The binder covers a stretch of a Bacteroidota DUF429 domain-containing protein that is built mostly from loops, with short pieces of helix and strand alongside. Aromatic and other nonpolar side chains form one part of this surface, and a cluster of acidic residues forms another. The binder is a nanobody, numbered sequentially along its chain rather than by an antibody scheme. Every structure and binding outcome here is computed, and none is measured.

Target sequence: MRVAGIDYGSKHAGTTVVAGFNGSSITLVQSAKKEDADLFILKWARQYHPAFIFLDAPLSLPGKYRYPDHYEDYFYRKADRALGAMSPMFLGGLSARAMQLAEQLRAMNIEVWEAYPAYLAKILELGPERYKKREEDIPAIRQQLEAHLPEGCCPERVSSWHQIDALLALITGLRYSRKEHLTFGQVEEGLIIV

Starting nanobody: QVQLVESGGGLVQAGGSLRLSCAASGFTSNILLTHWYRQAPGKEREWVAAIIIDSGSTHYADSVKGRFTISRDNAKNTVYLQMNSLKPEDTAVYYCNVDKQVGKRSYEEYWGQGTQVTVSS

Structure prediction before any mutation:
């Protein structure tokens, strides 16, 4: 079964990374500068045919906007508050892009879930003093991630925090497939898988 | 670290007014959102109002809409809550809370110590 994790970046910055697992190996692919990151993901998904994608971006808005009698918070979903995730309303066009992308992927019969690598990094005890602080710590973090990936599958060359976050999103998907994941939030408002 | 100090609380008769202040100090860059919450004795803390620091957009709980006004002075890193037409049910400790962006998709939350507002009938 094919599973992917995605660190979702600005549309043209070349910082979007896909980590795909095909049952035997993990590949990392990254968008190029000036390349449309959404088209990059869609093209990759058409070729790879993943069953599941775990995307590091908001896939919904606060429940206040659809269910105003049941929610008070204009800015945060309950999942956001539980995890310390920034409000979808303050991520600019990223939330809108991610929701549209998820719709397009789901139309291709791909199951799409929201991941949050920063909280998984906490659960895996990567260390708040090291995780996303200095690039010199990336090799040590990569080595810690080996224990959470299938034996022998961890990519040898991991050189950016974007690639680490894509791998964390993939690990979320592997945890989901083993029923070892955590779920935050409410179905009506949107869930975050960790 | 962000440090928050509330002031302006006190005793006031019903129908009166008070203005609360929340002064932020320390590493105040990337504060995106300031809230006021309140907590009456024996009750859960409830949200009162919010302001987006950059745009000045404001939001209010239904229970205070039309009576309370949240505003900001970005030069002083201070947010105000003007409370008019006060009612005994507005009696509570009022807390300032800020959400500061950390990295791409995370925030940190900071709270003040609170200021007591007492509205007598």
């Amino acid at each position: 079964m094919r599973v992917a994790g995605i660190d979702y970046g600005s549309k043209h910055a070349g910082t979007t990374v896909v980590a795909g697992f095909n049952g035997s190996s993990i590949t990392l692919v990254q968008s190029a500068k000036k390349e449309d990151a959404d088209l990059f993901i869609l093209k990759w998904a058409r070729q790879y045919h993943p069953a599941f994608i775990f995307l590091d971006a908001p896939l919904s808005l606060p429940g206040k906007y659809r269910y105003p009698d049941h929610y008070e918070d204009y800015f945060y979903r309950k999942a956001d508050r539980a995890l310390g995730a920034m409000s979808p309303m303050f991520l600019g066009g990223l939330s809108a892009r991610a929701m549209q992308l998820a719709e397009q992927l789901r139309a291709m019969n791909i199951e799409v879930w929201e991941a949050y690598p920063a909280y998984l990094a906490k659960i895996l005890e990567l260390g708040p003093e090291r995780y996303k602080k200095r690039e010199e710590d990336i090799p040590a973090i990569r080595q810690q991630l080996e224990a959470h990936l299938p034996e022998g599958c961890c990519p040898e060359r991991v050189s950016s925090w974007h690639q680490i976050d894509a791998l964390l999103a993939l690990i979320t998907g592997l945890r989901y497939s083993r029923k070892e994941h955590l779920t935050f939030g409410q179905v009506e408002e949107g869930l975050i898988i960790v | 670290q962000v440090q928050l100090v509330e002031s302006g609380g006190g005793l006031v008769q019903a129908g009166g007014s008070l203005r609360l202040s929340c002064a932020a100090s320390g590493f105040t860059s990337n504060i995106l959102l300031t809230h006021w919450y309140r907590q009456a004795p024996g009750k859960e803390r409830e949200w009162v109002a919010a302001i987006i620091i950059d745009s000045g957009s404001t939001h209010y709980a239904d229970s205070v809409k039309g009576r309370f006004t949240i505003s900001r002075d970005n030069a002083k890193n201070t947010v105000y809550l003007q409370m008019n037409s006060l009612k005994p049910e507005d009696t509570a400790v009022y807390y300032c809370n800020v959400d500061k962006q950390v990295g791409k998709r995370s925030y940190e939350e900071y709270w003040g110590q609170g200021t007591q507002v007492t509205v007598s009938s």

At the start, the nanobody's CDR1, CDR2 and framework Trp47 cover the target's Tyr74, Phe75, Tyr76 and Phe90, while CDR3 runs past Met86 toward Asp7, Asp56 and Glu114. Each variant is made from the best design so far, which I call the template. Swapped residues are always the binder's, and the partners they touch are the target's.

We begin with Leu33Met + Asp99Asn. Leu33, in CDR1, rests against Phe75, Tyr76 and Phe90, while Asp99, in CDR3, hydrogen-bonds to Tyr76 and forms a salt bridge with Arg81. Should the binder carry both swaps, its predicted affinity falls sharply. Methionine keeps the same aromatic neighbors, and asparagine keeps the hydrogen bond, but the salt bridge and the close packing with Tyr76 are gone. The lost charge is the likeliest cause, though the more flexible methionine may contribute.

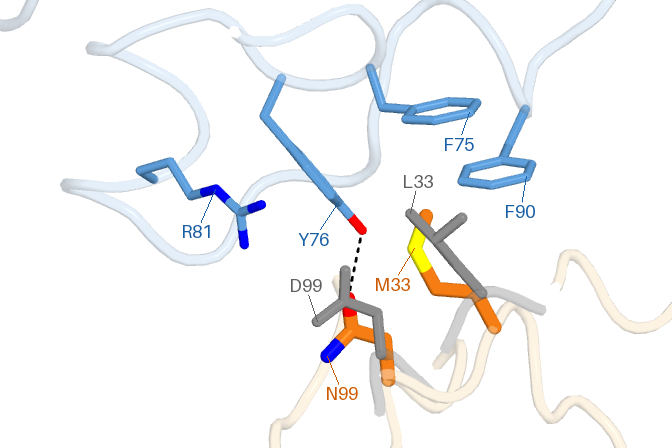
Leu33Met + Asp99Asn near target Phe75, Tyr76, Arg81 and Phe90, with old side chains in gray, new ones in orange and target residues in blue. Dashes in these pictures mark polar contacts in a single prediction; only those that persist from model to model count as bonds in the text.

Arg105Phe + Tyr107Val changes two CDR3 residues. Arg105 pairs with Asp56 and Glu114, lying along Ala57, Pro58, Leu91 and Tyr116. Tyr107 covers Tyr76 and Gly84 through Met86, and hydrogen-bonds to Arg81. Set against the template, this variant is a far weaker binder in the prediction. The model cannot place it reliably, so I can only infer that removing a charge from the acidic cluster, a broad ring from the loop, or both, is costly.

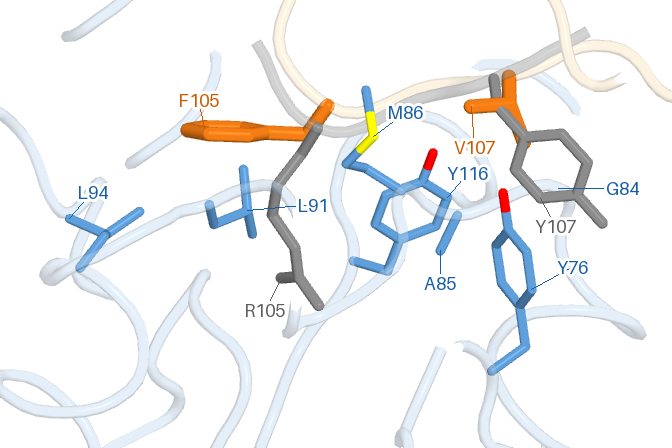
Arg105Phe + Tyr107Val, with target Tyr76, Met86, Leu91 and Tyr116.

In Tyr107Phe + Glu109Tyr, the CDR3 tyrosine that bonds to Arg81 becomes a plain ring, and a nearby glutamate that only grazes Arg81 becomes aromatic. I'd call this a heavy loser for predicted binding. No dependable placement emerges. Phenylalanine lacks the hydroxyl for that bond, but the added bulk at 109 could equally be responsible.

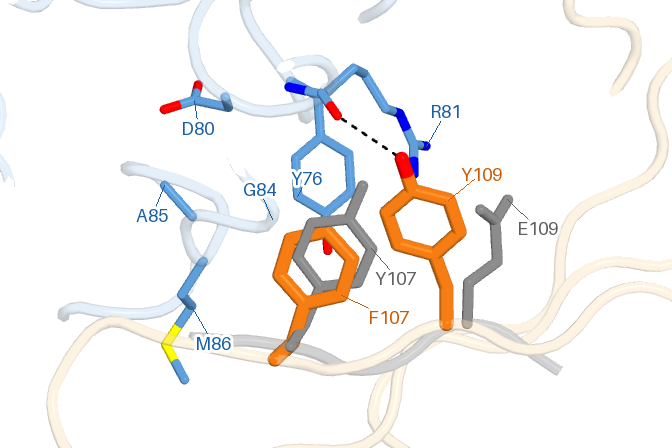
Tyr107Phe + Glu109Tyr, with target Tyr76, Asp80, Arg81 and Met86.

Arg105Leu + Tyr107Arg takes the arginine away from Asp56 and Glu114 and puts one where the tyrosine meets Tyr76 and Arg81. Modelled binding after these swaps is much worse than the template's, and the binder's position is uncertain. Net charge is unchanged, which suggests that location matters: leucine cannot pair with the acids, and Arg107 would sit near the target's own positive Arg81.

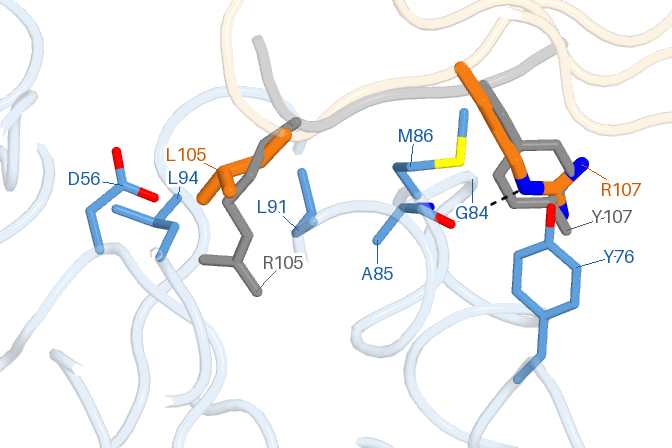
Arg105Leu + Tyr107Arg, with target Asp56, Tyr76, Met86 and Leu91.

Ile52Pro + Arg105Asn alters a CDR2 residue touching Phe75 and Phe90, along with the arginine in the acidic cluster. With these swaps, the expected affinity drops steeply. Again there is no trustworthy complex to inspect. Asparagine is polar but short and neutral, and proline may distort the CDR2 backbone, so either could account for it.

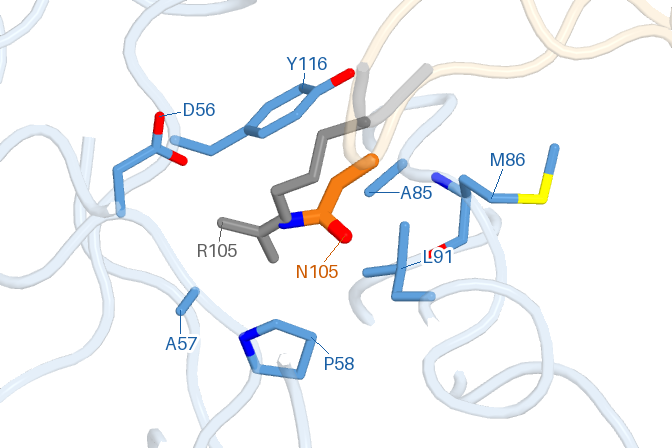
Arg105Asn, with the variant laid onto the earlier design's pose near target Asp56, Pro58, Leu91 and Tyr116.

Asp99Ser + Arg105Tyr puts hydroxyl groups in place of the CDR3 partners for Arg81 and for Asp56 and Glu114. This variant is computed to be a much weaker binder than the template, with no convincing docking arrangement. Both new residues can form hydrogen bonds, but presumably that does not make up for the missing charges.

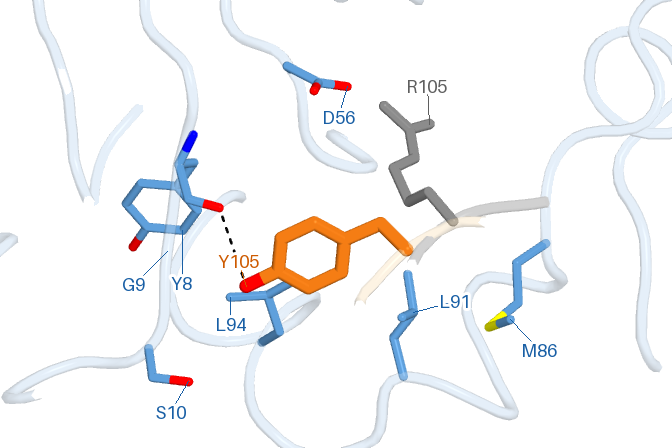
Arg105Tyr, with target Tyr8, Asp56, Met86 and Leu91.

Next is Leu32Tyr + Ser106Thr. Leu32, in CDR1, touches Met86 and Phe90, and Ser106, in CDR3, hydrogen-bonds to Tyr116. I'd call the pair a winner for predicted binding, and it becomes the template. Threonine preserves the hydrogen bond, Tyr32 touches Phe90 but not Met86, and Arg105 loses its bond to the Ala115 backbone. These contacts do not explain the gain, although a branched threonine might steady the loop.

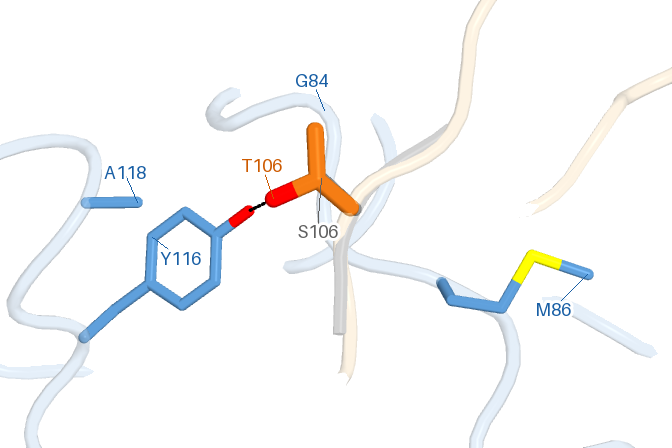
Ser106Thr, with target Gly84, Met86, Tyr116 and Ala118.

Ile31Asn + Val102Ile changes a CDR1 and a CDR3 residue, neither in steady contact with the target. Predicted binding afterward is better than the template's, so both swaps carry forward. Asn31 just brushes Phe90, and Ile102 still has no regular partner. Elsewhere, the binder's Gln101 shifts from Met86 to Phe90, Tyr32 loses its hold on Phe90, and Leu33 and Trp47 settle against Tyr76 and Tyr74. The benefit looks indirect, perhaps a small reseating of the binder.

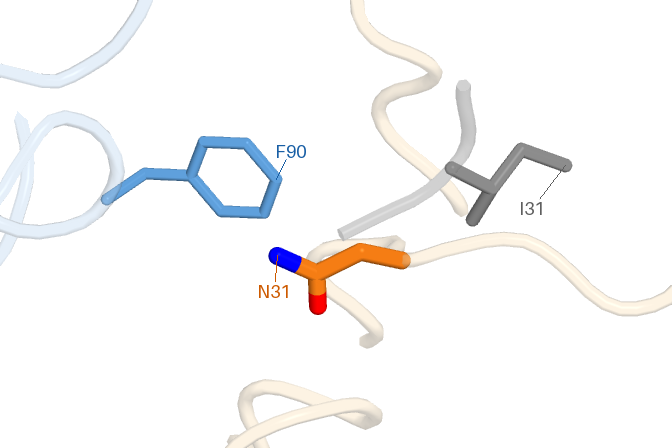
Ile31Asn beside target Phe90, with the old binder laid onto the new pose.

Asp99Ala + Gln101Arg replaces the CDR3 aspartate that engages Tyr76 and Arg81 and the glutamine now lying against Phe90. If the binder carries these, its modelled affinity falls a long way. Ala99 only skims Tyr76 and Met86, while Arg101 reaches Phe90 and Leu91. The binder's Tyr37 and Glu109 pick up Arg81, apparently without compensating. Losing Asp99 fits the earlier results, though a charge on the nonpolar patch may also hurt.

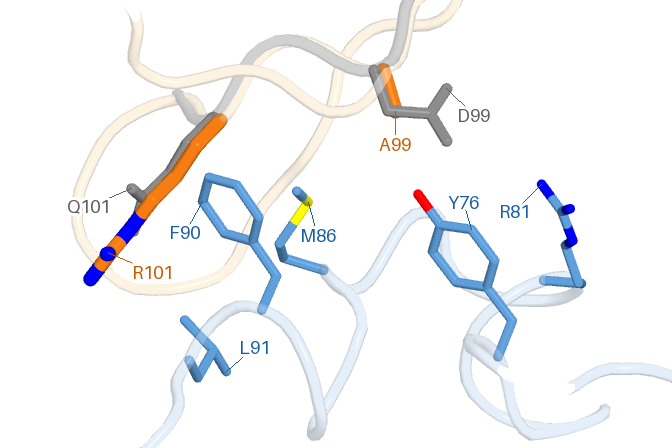
Asp99Ala + Gln101Arg, with target Tyr76, Arg81, Met86, Phe90 and Leu91.

Lys104Arg + Arg105Gly changes both CDR3 residues at the acidic cluster. Lys104 bridges to Asp7 and Asp56 and bonds to the backbone of Tyr8 and Asp56, while Arg105 pairs with Asp56 and Glu114. Against the template, this is predicted to be a far weaker binder, and its placement is unresolved. An arginine one position earlier seems unable to stand in for Arg105, and glycine may also loosen the loop.

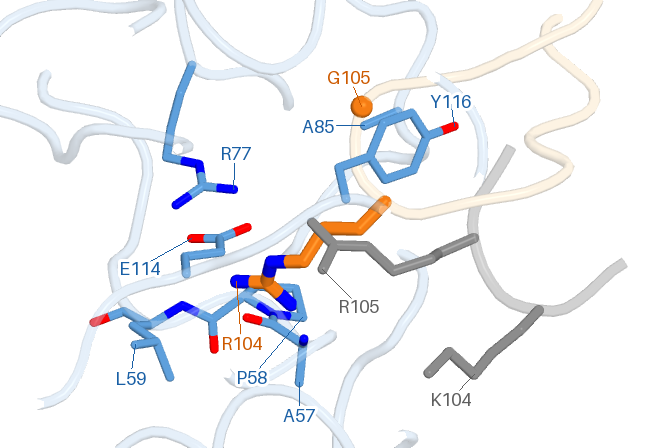
Lys104Arg + Arg105Gly, with the variant laid onto the earlier design's pose near target Pro58, Arg77, Glu114 and Tyr116.

Ser57Ile + Gln101Leu makes two polar residues nonpolar: Ser57 in CDR2, which has no steady partner, and Gln101 against Phe90. I'd call this a predicted winner, and it is the new template. Leu101 touches both Met86 and Phe90, a plausible source of the gain since leucine suits those greasy side chains. Ile57 makes no lasting contact but could act indirectly. The binder's His59 also gains a hydrogen bond to Tyr65, while the Arg105 backbone loses one to Tyr116.

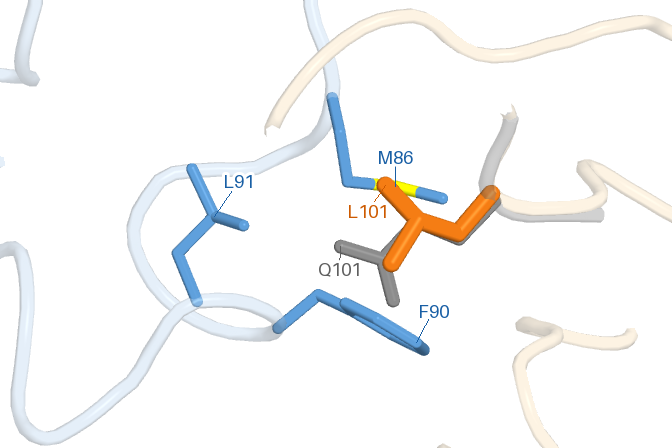
Gln101Leu, with target Met86, Phe90 and Leu91.

Leu101Tyr + Arg105Leu enlarges the residue on Met86 and Phe90 and replaces the partner of Asp56 and Glu114. Computed binding is far worse than that of the template. Tyr101 keeps its neighbors and adds Leu91. Leu105 retains the backbone bond to Met86 and touches Asp56 and Leu91, but it forms no salt bridges, and the binder's Lys104 loses its own bridge to Asp56. The damage probably lies mainly at the acidic cluster.

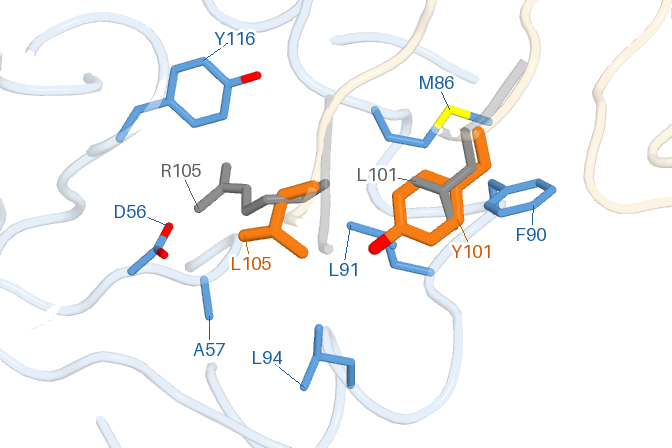
Leu101Tyr + Arg105Leu, with target Asp56, Met86, Phe90, Leu91 and Tyr116.

Asn30Ser + Glu109Gly shrinks a CDR1 and a CDR3 residue, neither of which holds a steady contact in the template. Should the binder carry them, its predicted affinity rises, and the template takes both. The new residues also stay off the target, but the binder's Asn31 and Leu33 close onto Phe90, and framework Tyr37 hydrogen-bonds to Arg81. Removing the glutamate may free Arg81 for Tyr37, though the two swaps cannot be separated.

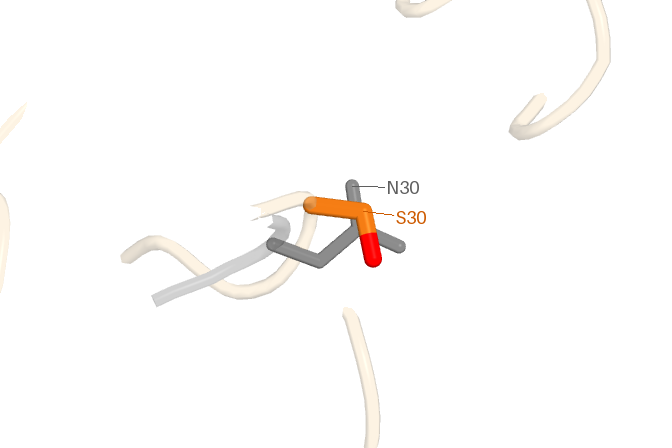
Asn30Ser, with no target residue close enough to be drawn.

Tyr32Asn + Arg105Lys changes a CDR1 ring that scarcely reaches Phe90 and the arginine that, besides its salt bridges, now bonds to the backbone of Ala57 and Ala115. The variant is expected to be a much weaker binder than the template. It yields no reliable complex, even though the charge is kept. Arginine's flat, branched tip may be needed to reach several acceptors at once, but Tyr32 could also be supporting CDR1.

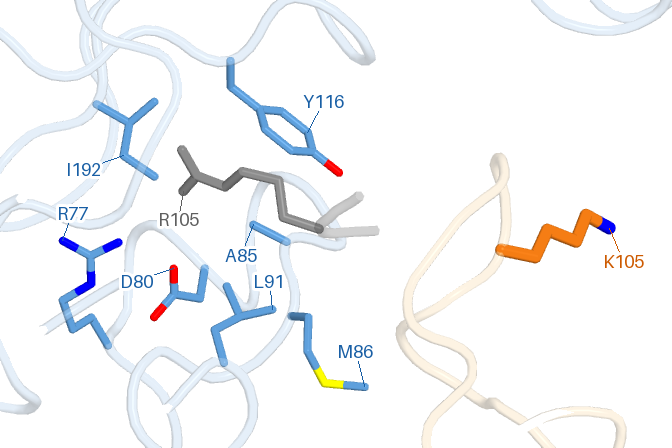
Arg105Lys, with the variant laid onto the earlier design's pose near target Arg77, Met86, Leu91 and Tyr116.

Leu33Phe + Ile52Val enlarges the CDR1 residue among Phe75, Tyr76 and Phe90 and trims the CDR2 residue against Phe75, Met89 and Phe90. I'd call it a loser by a wide predicted margin. Phe33 misses Tyr76, Val52 keeps only Phe90, and the binder's Asn31 comes off Phe90. The patch seems sensitive to shape, so that added bulk in one place does not repay a loss in another.

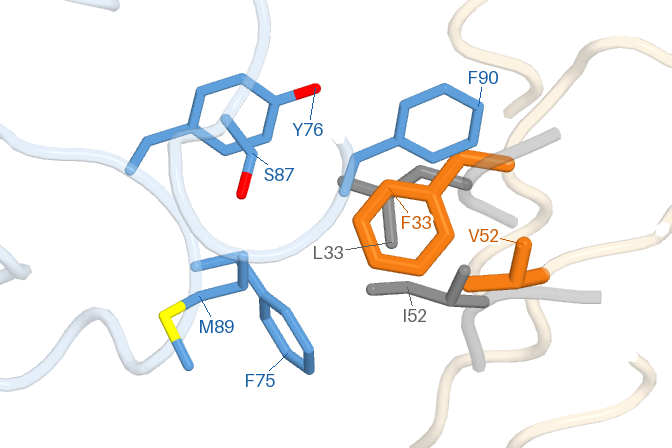
Leu33Phe + Ile52Val, with target Phe75, Tyr76, Met89 and Phe90.

Leu33Tyr + Ala50Leu enlarges that same leucine and the small CDR2 residue facing Phe75. Modelled binding after this is much worse than the template's. Tyr33 leaves Phe75 and Tyr76 for Met86 and bonds to the backbone of Phe90, while Leu50 touches Phe75 and Phe90. The binder's Ile52 loses Phe75 and Met89, and Asn31 loses Phe90. I read this as crowding, with new contacts displacing better-fitting ones.

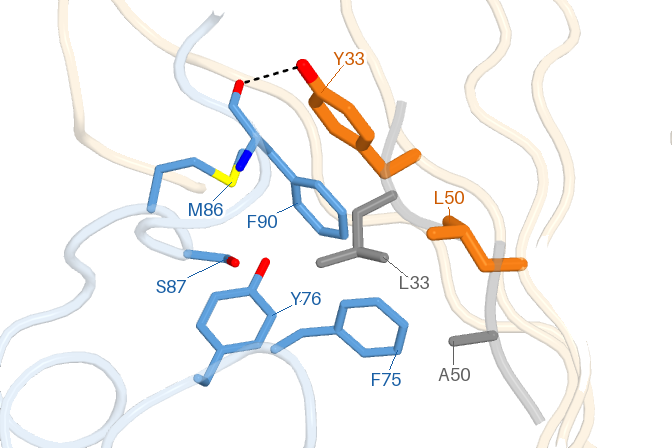
Leu33Tyr + Ala50Leu, with target Phe75, Tyr76, Met86 and Phe90.

The best design overall carries Asn30Ser + Ile31Asn + Leu32Tyr + Ser57Ile + Gln101Leu + Val102Ile + Ser106Thr + Glu109Gly. It is predicted to bind far better than the start, with a confidently modelled interface.

Final nanobody: QVQLVESGGGLVQAGGSLRLSCAASGFTSSNYLTHWYRQAPGKEREWVAAIIIDSGITHYADSVKGRFTISRDNAKNTVYLQMNSLKPEDTAVYYCNVDKLIGKRTYEGYWGQGTQVTVSS

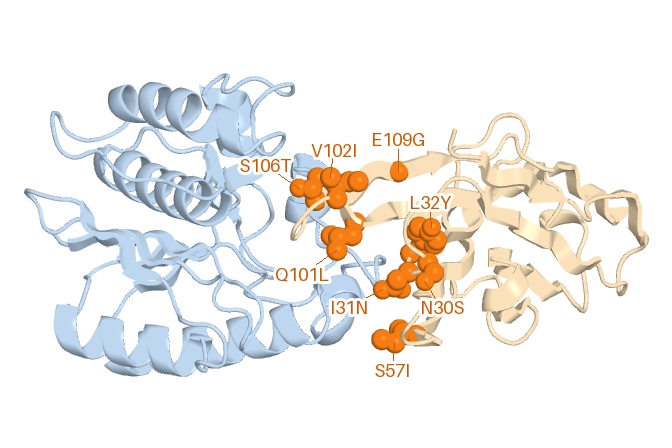
The whole final complex, with the target in pale blue, the binder in pale orange and the side chains that differ from the start as orange spheres.

Since every swap came with a partner, what this target wants has to be inferred from patterns. The predictions favor a CDR3 that brings Lys104 and especially Arg105 to the acidic Asp7, Asp56 and Glu114. They also favor a carboxylate at binder position 99 and a tyrosine at 107, both engaging Tyr76 and Arg81, and a small hydroxyl-bearing residue at 106 for Tyr116. On the nonpolar patch from Phe75 to Phe90, they favor the binder's aliphatic Leu33, Ile52 and Leu101, with a small Ala50 and with Trp47 and His59 against Tyr74. They disfavor replacing Arg105, even with lysine, neutralizing Asp99, changing Tyr107 and putting rings at 33. The predicted gains come from leaving that core intact and adjusting the residues around it.